How can a small protein hold a surface where a hydrophobic patch lies between positive charges on one side and an acidic loop on the other? That is the problem posed by this site on the urease accessory protein UreE, and the candidate is a 64-residue minibinder.

Target sequence: MLKIDKLLSAPHGIAPVLVRRAPKLVLPFAERSKSRLRAVLDNGDEAALFLARGTVLRGGDLLVAEDGSFVEVQAAAEAVLEVRAEDPHALMRAAYHLGNRHTPVEIGRDYLRLEYDAVLADMLQRLGVRAERAELPFEPEAGAYGGGHKHGHDATFAEDYAAAQAVFHEHHGHSHSHSHDHVHDEKCGHKH

Starting binder: PYIVAYFDDDNNPAASARARRRRIRYYSEDEYYNLYLRRRARGGASAILALLDDYDFFRYLLSA

Every structure and binding outcome here is computed, and none is measured.

The binder's first helix lays Y32, Y33 and Y36 against target L18, while its E29 and D30 form salt bridges with target R20 and R21. Its second helix covers target strand residues, including V64 and F70. Each variant is made from the working design, the best so far, and compared with it. All replacements are in the binder, and target residues are marked as such.

In the first helix, R40 lies against target D67, G68 and S69; in the second, I48 rests on target G68 and F70. Does R40T+I48L strengthen or weaken the complex?

Result: It weakens the predicted complex. The binder shifts, and L48 keeps both partners while T40 reaches only target G68. Threonine may be too short to span the acidic loop, though either replacement could be responsible.

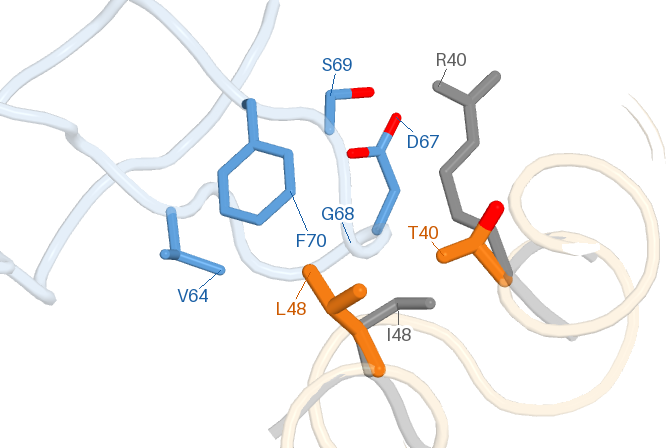
R40T+I48L near target D67, G68, S69 and F70, with old side chains gray, new ones orange and target residues blue. Only one of the repeated predictions is pictured each time, with dashes for its possible hydrogen bonds; the text goes by what most predictions agree on, which may be fewer bonds.

Loop residue R23 has no steady contact, and L52 in the second helix touches target L8. Would R23G+L52V lose grip on the target?

Result: No, its modelled grip tightens, and it becomes the working design. In a shifted pose, V52 meets target I14 and F70, Y55 gains target G13 and A15, and R40 hydrogen-bonds to target S69. The smaller valine may let the helix settle onto the hydrophobic patch, although the glycine could also contribute.

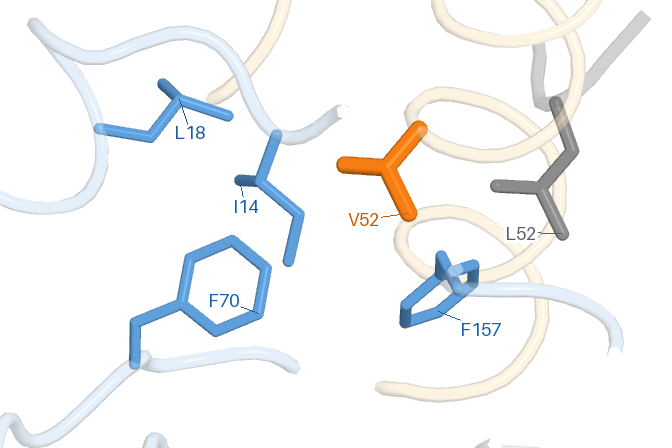
L52V near target I14, L18 and F70, with the old binder laid onto the new pose.

E29 touches target V17 and pairs with target R20, D56 in the second helix touches target G13, and strand residue I3 has no steady partner. Would I3L+E29W+D56H be a step backward?

Result: Yes, predicted binding worsens greatly. W29 lies on target P16 and V17 without the salt bridge, H56 only grazes target H12 and G13, and V52 leaves target F70 as the binder moves. Added hydrophobic bulk seems a poor substitute for the charge pair.

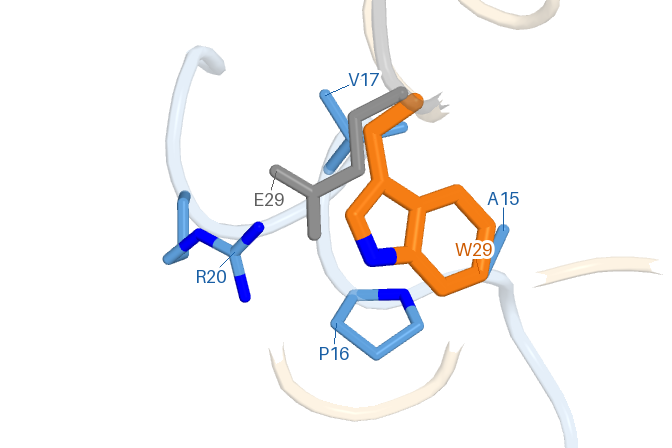
E29W beside target P16, V17 and R20.

The binder's own A15, in a loop, makes no lasting contact, while I48 sits on target G68 and F70. How does A15L+I48V bind compared with the working design?

Result: It is predicted to bind about as well, and is not kept. V48 holds the same partners, L15 finds none, and E29 adds a salt bridge to target R21. Isoleucine's extra carbon appears dispensable.

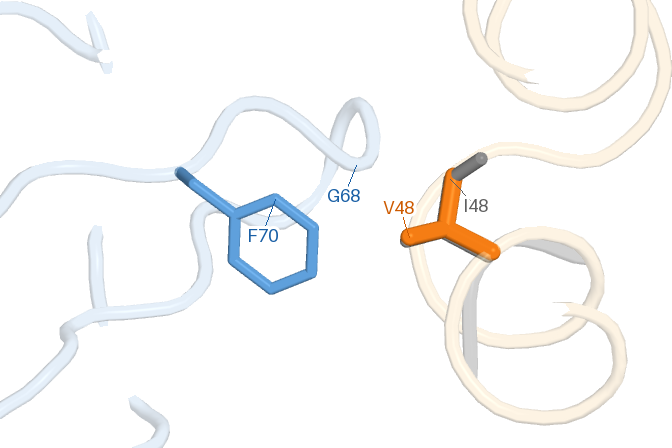
I48V against target G68 and F70.

Y33 covers target V17, L18 and R21. A45, in the second helix, nestles against target E66, their backbones joined by a hydrogen bond. Is Y33W+A45V expected to enhance or reduce affinity?

Result: It is expected to reduce it. W33 loses target V17, and V45 touches target K6 and E66 without the backbone bond. L49 also loses target K6, and V52 target F70. The larger side chains may prop the helices away from the surface.

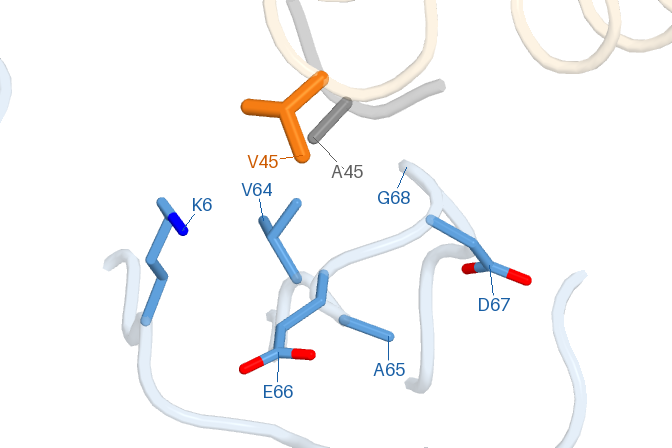
A45V among target K6, V64 and E66.

Along the second helix, L49 touches target K6, D56 touches target G13, and D53 has no steady partner. True or false: L49R+D53S+D56S and the working design bind about equally?

Result: False; the variant is predicted to bind worse. S56 gains a hydrogen bond to the backbone of target G13, but R49 holds no stable contact. Arginine is plausibly unwelcome beside a target lysine, which shares its charge.

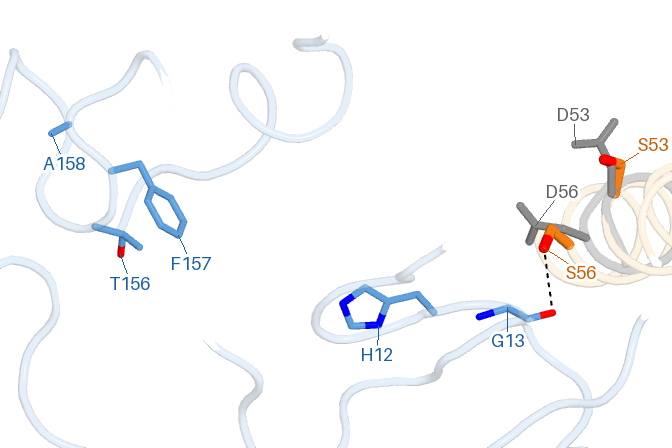
D53S+D56S near target H12, G13 and F157.

A45 bonds to the backbone of target E66, and L49 leans on target K6. Does A45I+L49I strengthen or weaken the complex?

Result: It weakens the modelled complex. The pose changes, I45 trades target E66 for K6 and V64, I49 disengages, and V52 loses target F70. Like valine, isoleucine branches close to the backbone, which may obstruct the hydrogen bond at position 45.

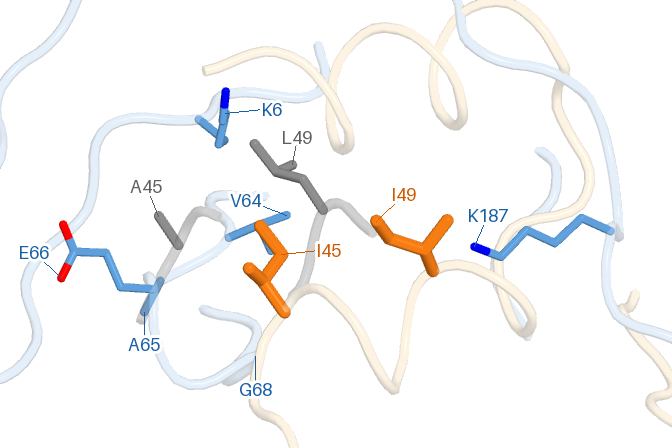
A45I+L49I near target K6, V64 and E66, with the old binder laid onto the new pose.

Y2, in a loop, brushes target P16, while R40 lies along target D67 and G68 and hydrogen-bonds to target S69. Would Y2W+R40D lose grip?

Result: Yes, its predicted grip loosens sharply. The binder can no longer be placed reliably, so its new contacts are unknown. Repulsion between D40 and target E66 and D67 is a reasonable suspect, though Y2W is not cleared.

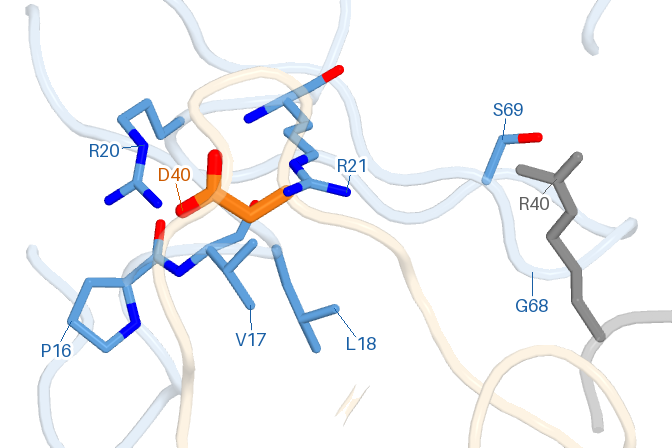
R40D laid onto the earlier pose, with target residues including G68 and S69.

R40 meets the acidic loop, V52 rests on target I14 and F70, and R59 in the second helix skims target G13. Would R40E+V52L+R59K be a step backward?

Result: Yes, a large one in the prediction, with no dependable pose. Leucine at 52 allowed a pose in the starting binder, so suspicion falls more on a second acid at position 40.

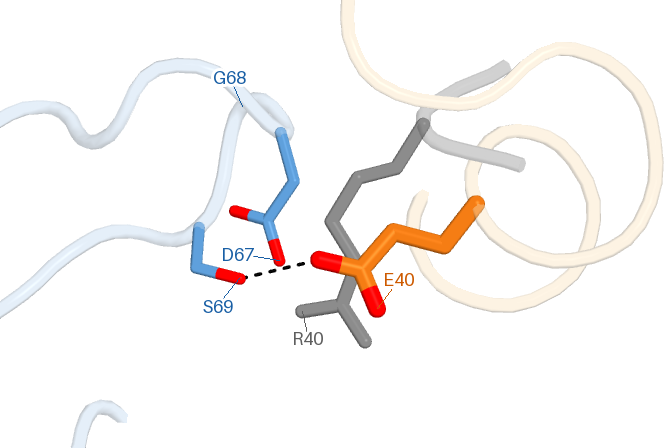
R40E beside target D67, G68 and S69.

E29 pairs with target R20, L49 touches target K6, and Y55 in the second helix spans target G13, I14 and A15. How does E29F+L49N+Y55W bind compared with the working design?

Result: Far more weakly, by prediction, and its placement is uncertain. Phenylalanine cannot form the salt bridge, asparagine offers less hydrophobic surface, and tryptophan may crowd the target loop. Any of these could matter.

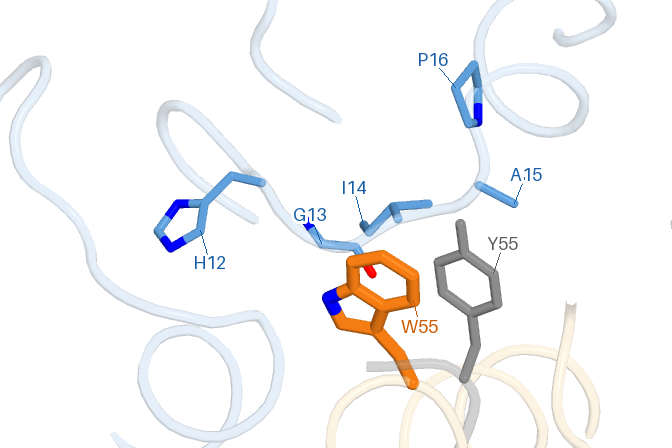
Y55W laid onto the earlier pose, near target G13, I14 and A15.

E29 contacts target V17 and R20, loop residue G44 lightly meets target E66, D67 and G68, and R59 grazes target G13. Is E29L+G44H+R59L expected to enhance or reduce affinity?

Result: It is expected to reduce it greatly, and no convincing pose emerges. The acid at 29 is missing again, but histidine might also strain a turn that suits glycine.

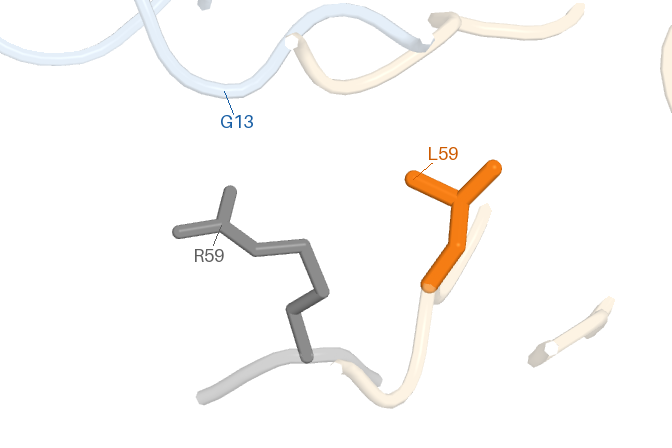
R59L laid onto the earlier pose, beside target G13.

I48 rests on target G68 and F70, while D53 has no regular contact. True or false: I48V+D53T and the working design bind about equally?

Result: True, as computed, and the working design stays. The pose shifts, yet V48 keeps both partners and T53 remains free. Both positions seem to tolerate these modest changes.

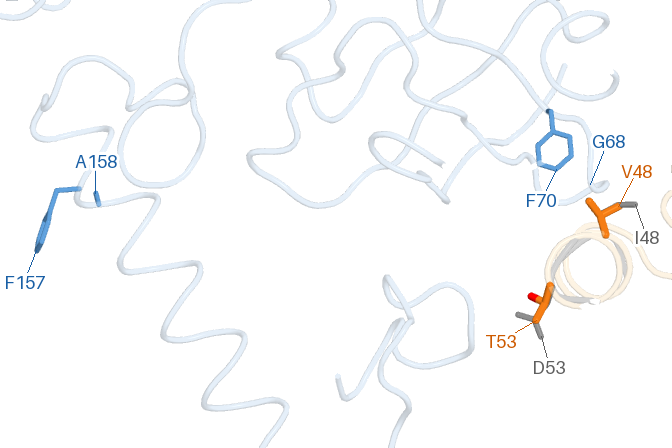
I48V+D53T with target G68, F70, F157 and A158.

Y36 lies against target L18 and F70 and hydrogen-bonds to the target backbone at G68 and F70. A45 bonds to the backbone of target E66. Does Y36A+A45T strengthen or weaken the complex?

Result: It weakens the predicted complex severely, leaving no trustworthy pose. Alanine removes both the ring and the hydroxyl, probably costing an anchor, and threonine puts another branched side chain at 45.

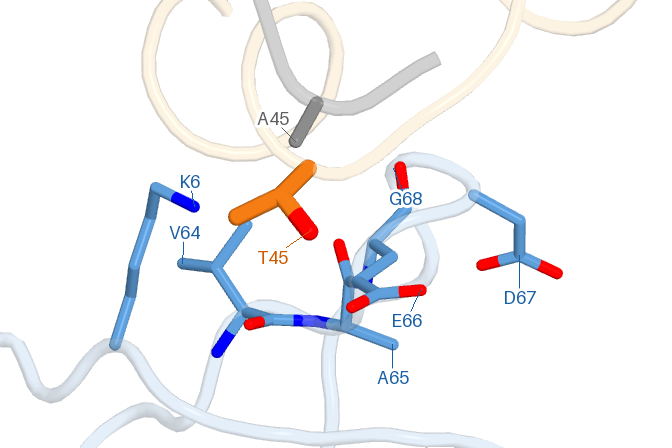
A45T laid onto the earlier pose, near target K6, V64 and E66.

P1, at the start of the chain, has no steady partner, A45 sits against target E66, and R59 brushes target G13. Would P1N+A45N+R59S lose grip?

Result: Yes, its modelled grip loosens greatly. Yet N45 keeps the backbone bond, S59 still brushes target G13, and N1 stays free. The contacts do not explain this loss.

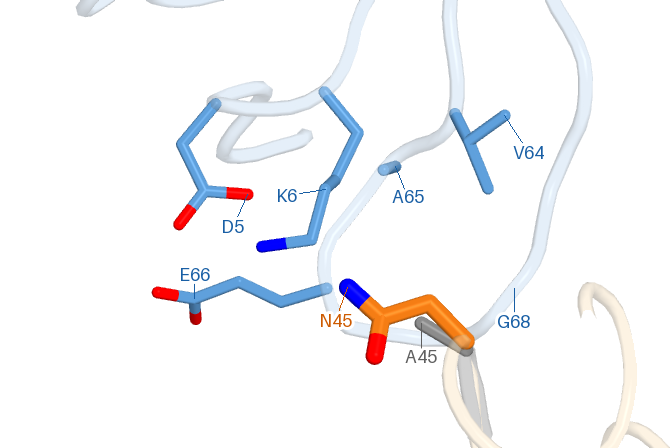
A45N among target K6, V64 and E66.

D30 forms a salt bridge with target R21, and I48 touches target G68 and F70. Would D30Q+I48M be a step backward?

Result: Yes, computed binding is far worse. Q30 offers target R21 a hydrogen bond without the opposing charge. M48 keeps its partners and A45 gains target K6, but Y36 loses its bond to target G68 and V52 leaves target F70. Both weaker charge pairing and crowding by the longer methionine are plausible causes.

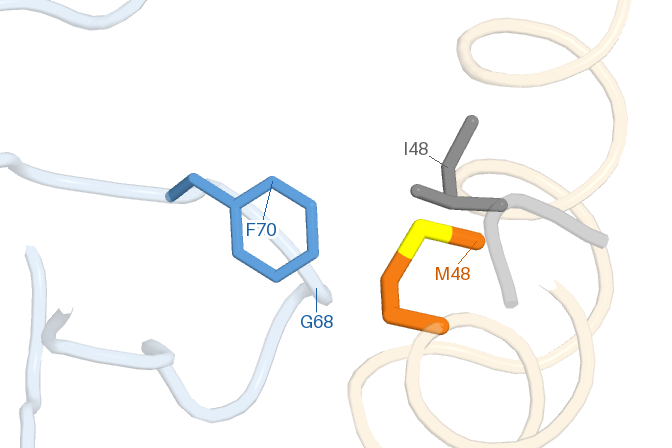
I48M against target G68 and F70.

Neither V4 in the strand nor R42 in the first helix has a steady contact, while I48 lies on target G68 and F70. How does V4P+R42E+I48V bind compared with the working design?

Result: It is predicted to bind more tightly, and becomes the working design. The pose shifts, V48 keeps the same partners, and neither P4 nor E42 engages the target. Since two earlier variants with I48V changed little, the other replacements may help indirectly, through the binder's shape or charge. Their contacts offer no explanation.

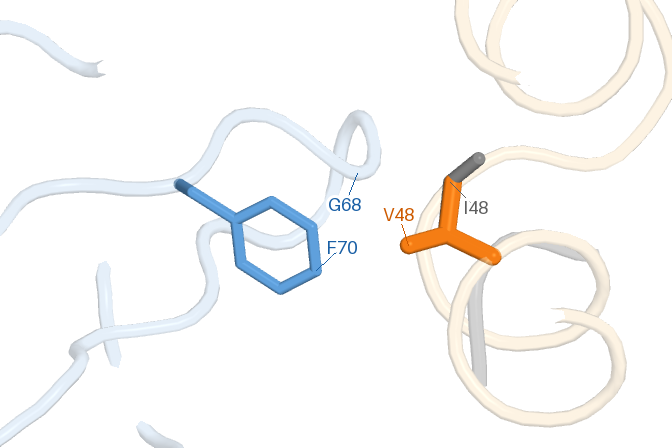
I48V beside target G68 and F70.

Y36 joins target L18, G68 and F70, L49 now touches target K6 and V64, and R59 rests on target G13. Is Y36N+L49V+R59Q expected to enhance or reduce affinity?

Result: It is expected to reduce it sharply, with no reliable pose. Asparagine can form hydrogen bonds but lacks tyrosine's reach and aromatic face. That fits the earlier loss with Y36A, although neither variant isolates position 36.

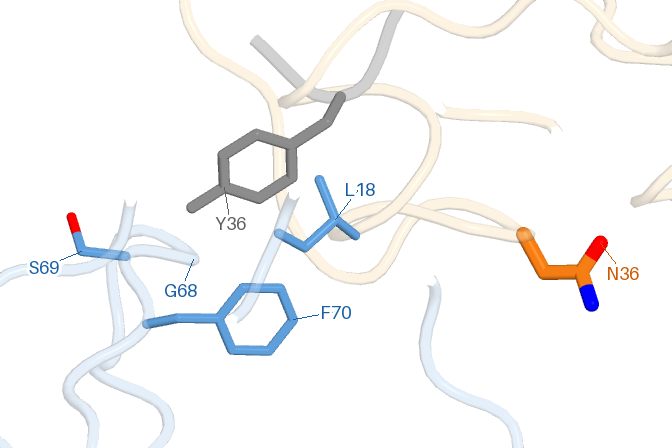
Y36N laid onto the earlier pose, near target L18, G68 and F70.

Which design comes out best? It carries R23G+L52V and V4P+R42E+I48V, has a confidently modelled interface, and is predicted to bind far better than the start.

Final binder: PYIPAYFDDDNNPAASARARRRGIRYYSEDEYYNLYLRRRAEGGASAVLALVDDYDFFRYLLSA

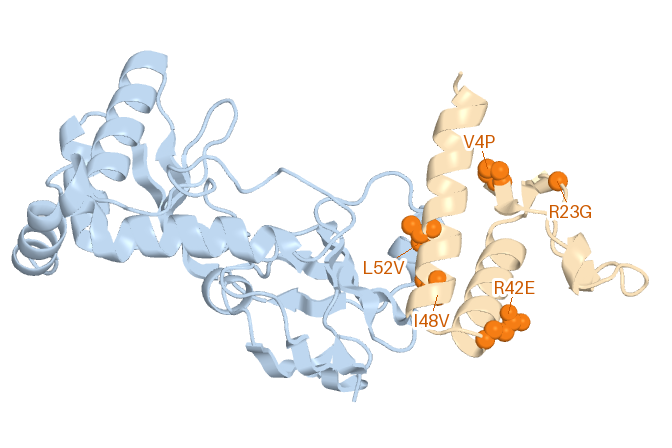
The final complex, with the target pale blue, the binder pale orange and side chains that differ from the start as orange spheres.

What does this target want from a binder? Every variant combines replacements, so lessons about single positions are inferences. On the first helix, the predictions favor tyrosine at 36, its ring on target L18 and F70 and its hydroxyl within reach of the target backbone, with Y32 and Y33 extending the cover over target L18. They also favor complementary charges on either side: acids at 29 and 30 for target R20 and R21, and arginine at 40 for the loop around target D67.

On the second helix, the predictions favor compact side chains: alanine at 45 beside the backbone of target E66, valine or isoleucine at 48, and valine at 52, the last two sharing target F70. Leucine at 49 covers target K6 and V64, and tyrosine at 55 lies along target G13 to A15. The changes to avoid, by the same predictions, are an acid at 40, a neutral residue at 29 or 30, loss of the ring at 36, extra bulk at 45 and a polar side chain at 49.